# Editing a minibinder against an ECF sigma factor

The target was an RNA polymerase sigma-70 factor of the ECF subfamily, from Eubacteriales.

Target sequence: MINNERMVVLVRQAKLGDAHSFAELYTDVYQDLYRTALYTLGNADDAENVVSDTVLDAYAGISRLYDEKKFRAWIFRILSNKCNRKIREYVKKREREAEQSIDDMAETLAAKGNAMEQAENKTLVQKAFSVLTDEEKKIVTLTIYGEYNSGEVAGLMNLNRNTVRSKYARALAKMRECLGGMALAQSN

Starting binder, the first template: MKEEIIKGATEILKLLQEFLKTYKEQMKDWPGMSEEERKEVKENYEYDRNELKELLIDLWRKYRN

A model of the two together, with the target as the first chain:
Amino acid sequence: MINNERMVVLVRQAKLGDAHSFAELYTDVYQDLYRTALYTLGNADDAENVVSDTVLDAYAGISRLYDEKKFRAWIFRILSNKCNRKIREYVKKREREAEQSIDDMAETLAAKGNAMEQAENKTLVQKAFSVLTDEEKKIVTLTIYGEYNSGEVAGLMNLNRNTVRSKYARALAKMRECLGGMALAQSN
Amino acid sequence: MKEEIIKGATEILKLLQEFLKTYKEQMKDWPGMSEEERKEVKENYEYDRNELKELLIDLWRKYRN
């Protein structure tokens, strides 16, 4: 495993376009990316595809990584977004081919998102979600894990777009307040 | 084995670098393109990118097994 000082050097070189430096970074994180994707998607071929997509986008975009120390967090965020997009594609396909209520779809996406986050913040995530109403959970799940915009969520839930935006903002405020209280109690 | 993976990944990333240059140059003409021309540029980009993706997948499969 590459130490932090070596990682920062490699990241700086990769930002300048050095393919070999990025290849070293990629080789160091590949197994963790793959395990995360496999756990999230439950399909080895899809996990390989998502990890490879992540690497290609990360290499193309690494010049925009402001804080080199955050390389691992940054590339895992790219992976998470792609996993969520893949899950959304599965849900849309099933929606066309079989009857599926919006409740079932939101619950499926929430389960996938929780599994991906459980390695880092299990209790915090569950507590933050517990402060939300069922409707708020659906809006947050579709937006964050399904990557639907507010107009798409409104259409899926038969709500007005402004209502979705308002409820989403309120839900995030509730979750942030819950997490802020927990962080303050821990950091005393 | 790690050295072989790094060498292979380096070559694939160099190919990606060349493809990005090509599509960046095409993007300069984007405002003047027809809708059909824009669709073709997008499709060619996705095709080339998918080919590089398959090379990365094959690289890891080859050296993992």

All structures and binding changes described here were predicted by computer, not measured.

## 1. T10->R, R49->K and I57->E

With T10->R, R49->K and I57->E, the complex was predicted to form far less readily. The mutant could not be placed reliably on the target, so its contacts were unknown and no single edit could be blamed. In the template, I57 lay against the target's E48, N49 and S52, where a glutamate might be repelled by E48.

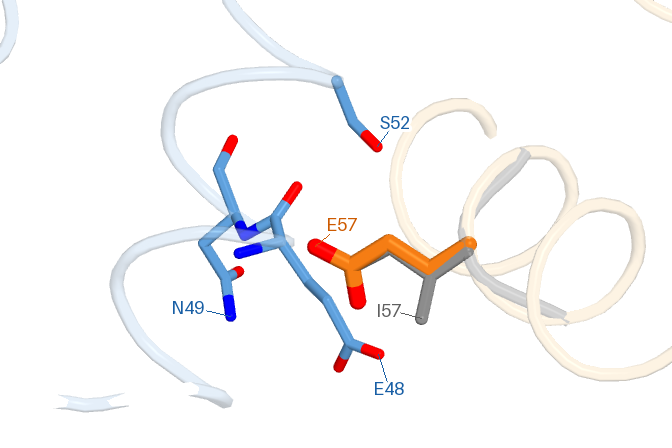
I57->E near target E48, N49 and S52, laid onto the template's pose, with the old side chain gray, the new one orange and target residues blue. Throughout, dashed lines are the polar contacts of just the one model drawn; the text counts only contacts that most of the models share.

## 2. R49->V

For R49->V, predicted binding deteriorated. On the binder's second helix, R49 had formed salt bridges with target D53 and D57, hydrogen-bonded to the D53 backbone and leaned on target L56. Valine only grazed that leucine, and the pose shifted. Reaching the acidic pair probably outweighed arginine's closeness to the target's positive K82.

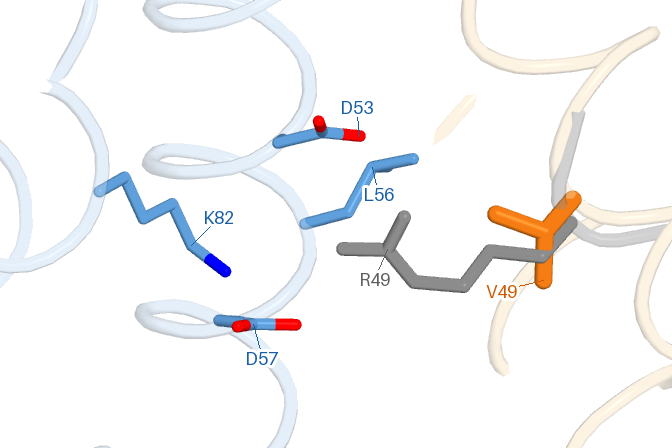
R49->V with target D53, L56, D57 and K82.

## 3. L13->Y

Introducing L13->Y lowered the predicted affinity. From the first helix, leucine had nestled against target F22, A23 and Y59. Tyrosine also reached A19 and Y26, but the pose moved and binder K53 stopped resting against target N49. Its polar hydroxyl may have suited this largely hydrophobic site poorly.

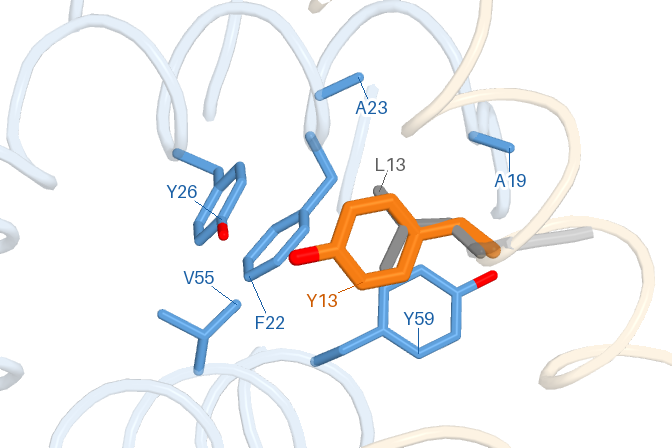
L13->Y with target A19, F22, A23, Y26, V55 and Y59, the old binder laid onto the new pose.

## 4. K53->R

After K53->R, the complex was expected to form about as readily, and the template stayed. Arginine lost the hydrogen bond to target N49 but kept the salt bridge with D53, suggesting that either long, positive side chain could serve.

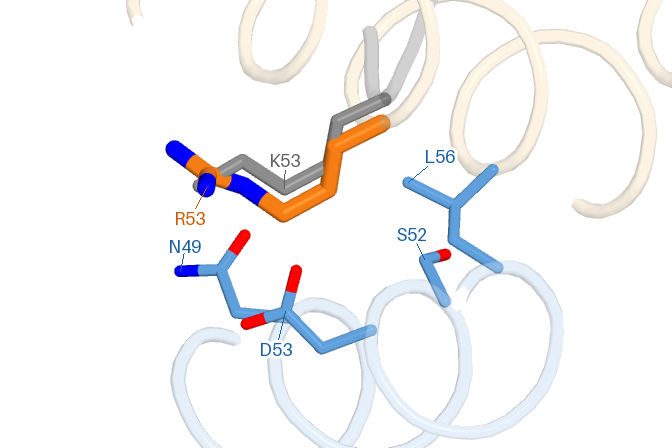
K53->R with target N49, S52, D53 and L56, the old binder laid onto the new pose.

## 5. I57->F

With I57->F, modelled binding weakened. Isoleucine had covered target E48, N49 and S52, whereas phenylalanine met only E48. The pose shifted, separating binder L56 from target S52 and breaking the salt bridge from binder R61 to target D45. The ring was probably too bulky to let the second helix settle.

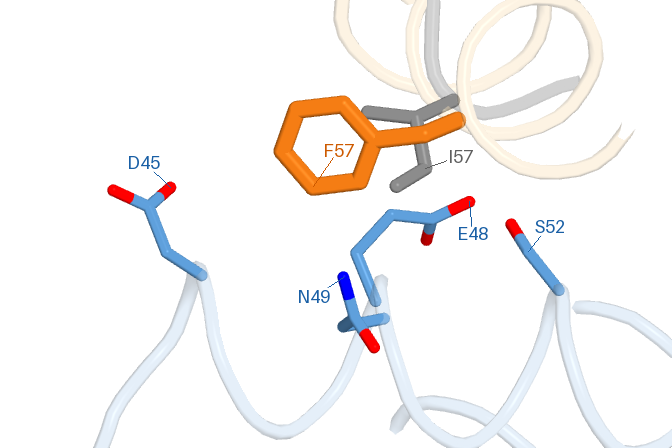
I57->F with target D45, E48, N49 and S52, the old binder laid onto the new pose.

## 6. I5->M

The edit I5->M raised the predicted affinity, and this mutant became the template. Isoleucine had touched target T27, while the longer, flexible methionine reached Y26 and Y30, plausibly good partners for its sulfur-containing chain. The pose also adjusted: binder W60 left target Y26 and T27 for Y34 and E48, so the benefit may not have been purely local.

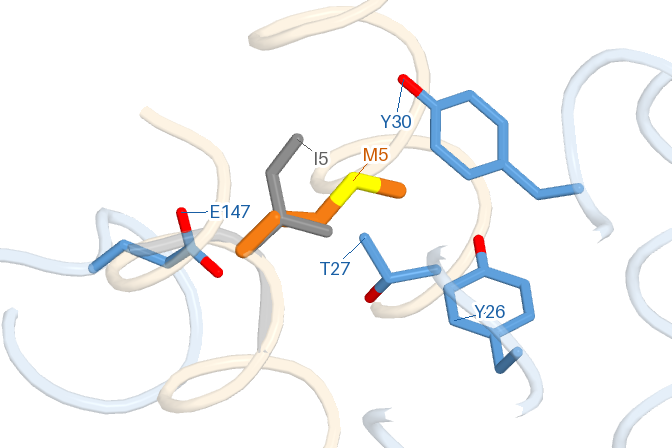
I5->M with target Y26, T27 and Y30, the old binder laid onto the new pose.

## 7. L16->A

With L16->A, the complex was predicted to form more readily, and the edit was carried forward. Leucine had pressed against target L56 and Y59; alanine merely brushed the former, while binder M5 gained contact with target T27. Losing local contact does not explain an improvement, though a smaller residue may have relieved crowding.

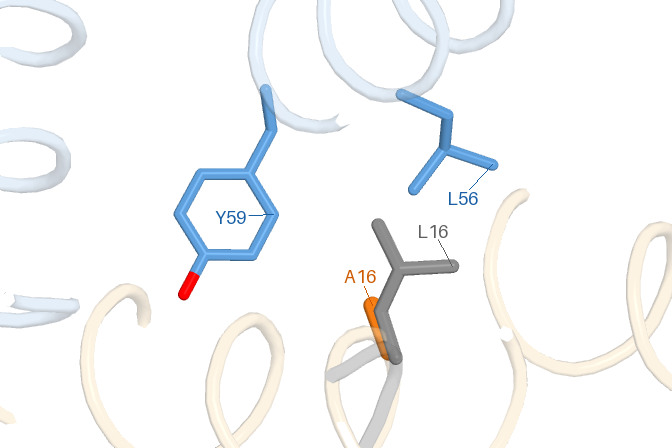
L16->A with target L56 and Y59.

## 8. L13->F and Q17->G

For L13->F with Q17->G, computed binding improved, and both entered the template. Phenylalanine kept leucine's partners, added target A19, Y26 and V55, and hydrogen-bonded through its backbone to Y59. Glycine gave up glutamine's hydrogen bond to the backbone of target G17, and binder A16 and L20 now met target Y59. A better-filled hydrophobic site and more room around Y59 could both have helped.

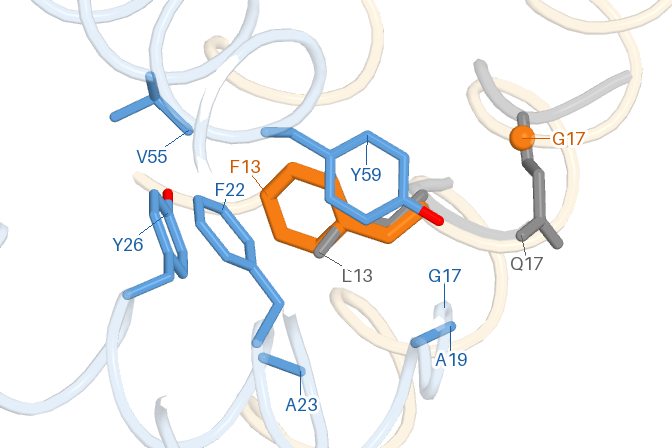
L13->F and Q17->G with target G17, A19, F22, A23, Y26, V55 and Y59.

## 9. F13->I

Introducing F13->I reduced the expected affinity. Isoleucine still touched target A19, F22 and Y59, but lost A23, Y26, V55 and the backbone hydrogen bond. Hydrophobicity alone seemed insufficient without the ring's reach.

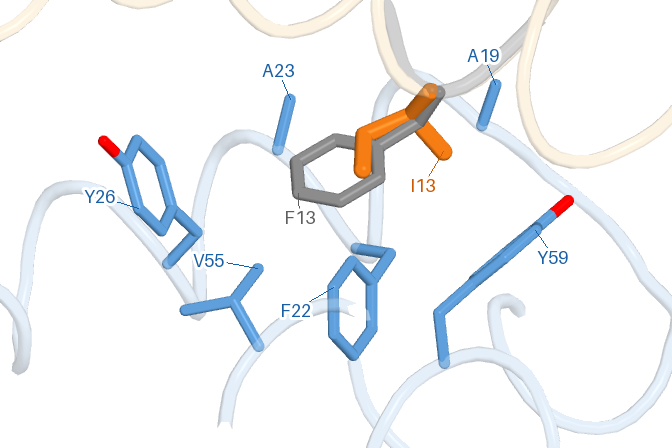
F13->I with target A19, F22, A23, Y26, V55 and Y59.

## 10. L59->Q

After L59->Q, the complex was predicted to form about as readily, so the template was unchanged. Both side chains only skimmed target Y26, consistent with a rim position that tolerates polarity. Binder M5 lost its contact with Y26 at no evident cost.

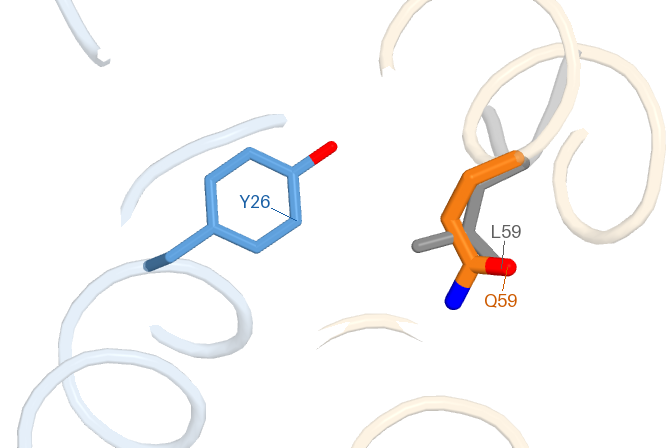
L59->Q with target Y26.

## 11. W60->M

For W60->M, modelled binding held roughly steady, and the edit was not kept. Like tryptophan, methionine lay against target Y30, Y34 and E48, and it also reached V51. A long hydrophobic chain could apparently stand in for the aromatic rings.

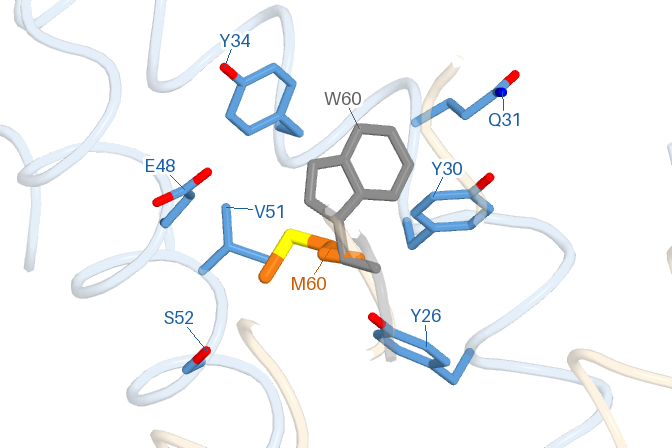
W60->M with target Y26, Y30, Y34, E48 and V51.

## 12. M5->D and F13->W

Together, M5->D and F13->W lowered the predicted affinity. Aspartate lost target Y26 and scarcely reached T27. Tryptophan retained phenylalanine's neighbours and added target L56, but binder L20 left target A60. Either a short, charged residue at 5 or an oversized ring at 13 could have been responsible.

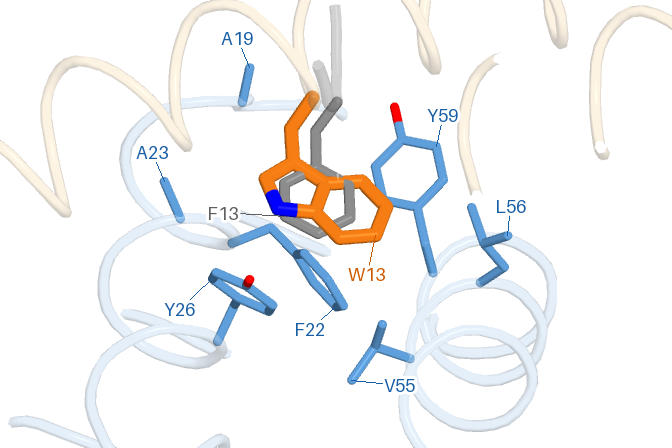
F13->W with target A19, F22, A23, Y26, V55, L56 and Y59.

## 13. M1->S, K14->E and K24->R

With M1->S, K14->E and K24->R, the complex was expected to form more readily, making this mutant the template. Position 1 had no lasting target contact before or after. E14 settled against target A19, which lysine had only grazed, and R24 hydrogen-bonded to the backbone of target A60, where lysine had made no stable contact. Binder W60 also gained a hydrogen bond to target E48. The edits' contributions could not be separated.

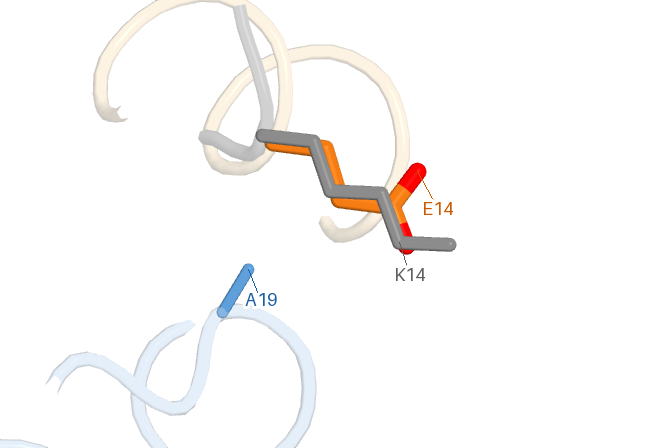
K14->E with target A19.

## 14. T22->I and Y45->H

For T22->I with Y45->H, predicted binding stayed about the same, and neither was kept. The old and new residues alike lacked persistent target contacts, which probably explains the indifference.

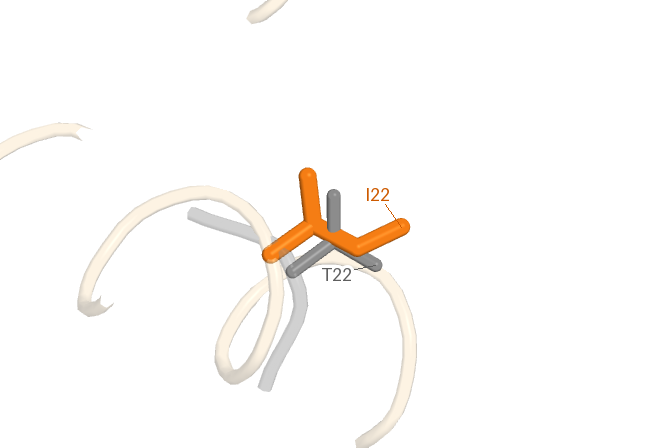
T22->I, with no target residue close enough to draw.

## 15. K42->I

Introducing K42->I left the computed affinity much as it was, and the template stood. Neither residue engaged the target. Elsewhere, binder R24 came near the target's like-charged R64 without an evident penalty.

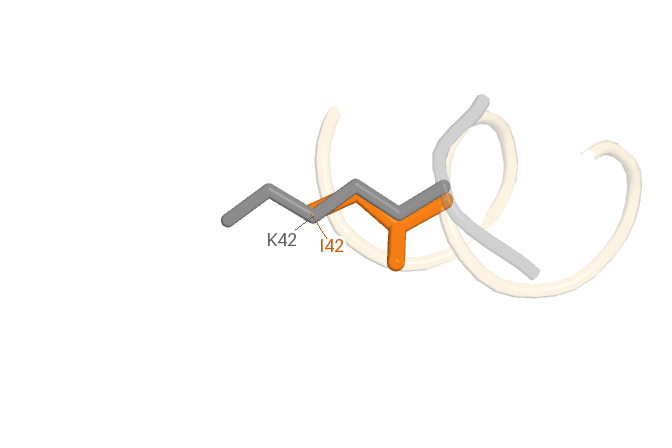
K42->I, with no target residue near enough to show.

## 16. L55->M

After L55->M, the complex was predicted to form about as readily, and the edit was dropped. This conservative swap lay outside the interface, and a contact gained between binder K2 and target T27 made no clear difference.

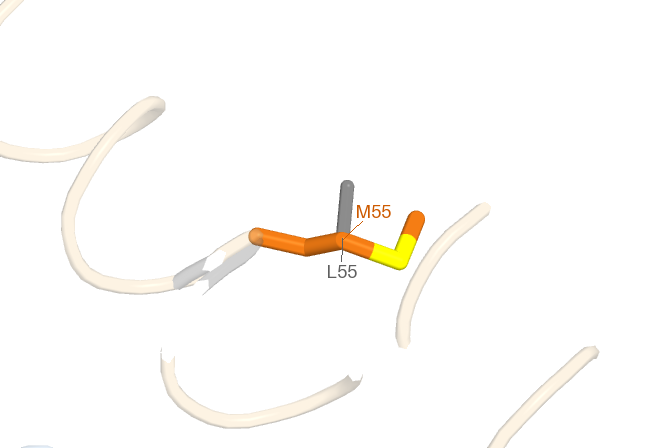
L55->M, with no target residue within drawing range.

## 17. F13->R

With F13->R, predicted binding deteriorated sharply. Arginine hydrogen-bonded to target Y59 but lost A23, Y26 and V55. Hydrogen bonds from binder R24, W60 and Y63 to the target also disappeared. Placing a charge in this hydrophobic site was probably costly and appeared to unsettle both helices.

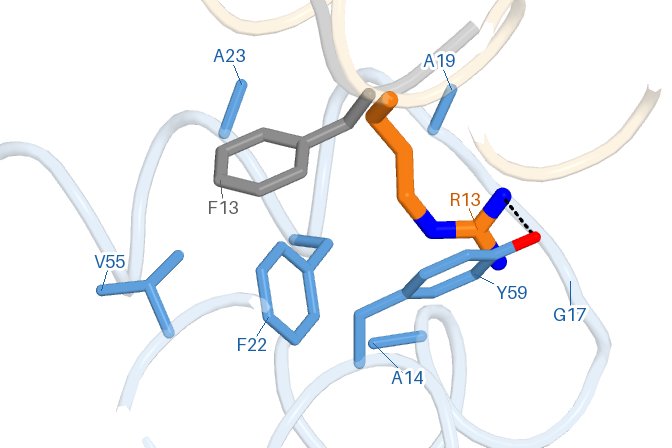
F13->R with target A19, F22, A23, V55 and Y59.

## 18. R49->H

The edit R49->H lowered the modelled affinity. Histidine hydrogen-bonded to target D53 and still touched target L56, but the salt bridges to D53 and D57 were gone. Shorter and mostly uncharged, it seemed, like valine, unable to satisfy the acidic pair.

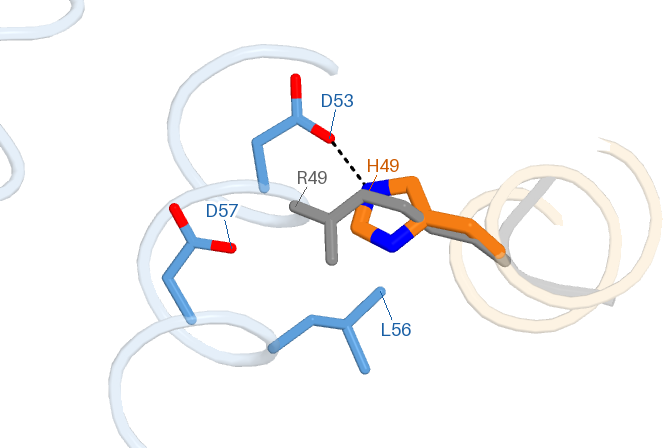
R49->H with target D53, L56 and D57.

## The final design and what the target wants

The best design was mutant 13, carrying M1->S, I5->M, L13->F, K14->E, L16->A, Q17->G and K24->R. It was predicted to bind far better than the starting binder, with a confidently modelled interface.

Final sequence: SKEEMIKGATEIFELAGEFLKTYREQMKDWPGMSEEERKEVKENYEYDRNELKELLIDLWRKYRN

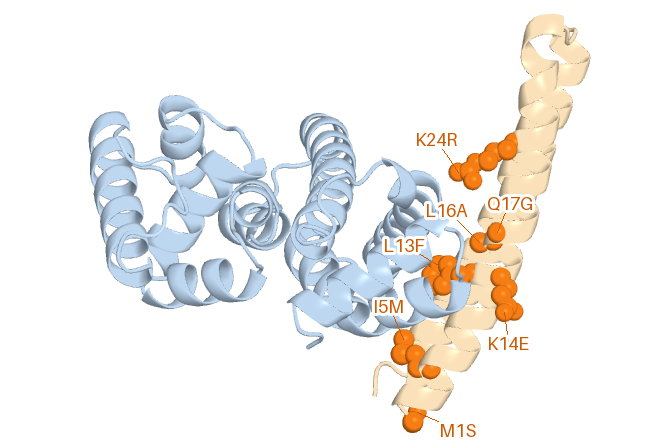
The final complex, with the target pale blue, the binder pale orange and side chains that differ from the start as orange spheres.

On the binder's first helix, the predictions favored hydrophobic side chains of well-matched shape. Phenylalanine at 13 spanned target A19, F22, A23, Y26, V55 and Y59, and methionine at 5 reached target Y26, T27 and Y30. Near target Y59, they favored a small alanine at 16, with glycine at 17 supported only alongside F13. Likewise, E14 and R24 were supported only as part of a combined change.

On the second helix, they favored positive charge facing the target's acidic residues: arginine at 49 for D53 and D57, and lysine or arginine at 53 for D53. Binder R61 and R64, never edited, paired with target E48, and R61 also with D45. Isoleucine suited position 57, and either tryptophan or methionine suited 60. Positions 22, 42, 45, 55 and 59 tolerated the changes tried.

The predictions argued against arginine, isoleucine or tyrosine at 13, a bulky ring at 57, and shorter, uncharged residues at 49.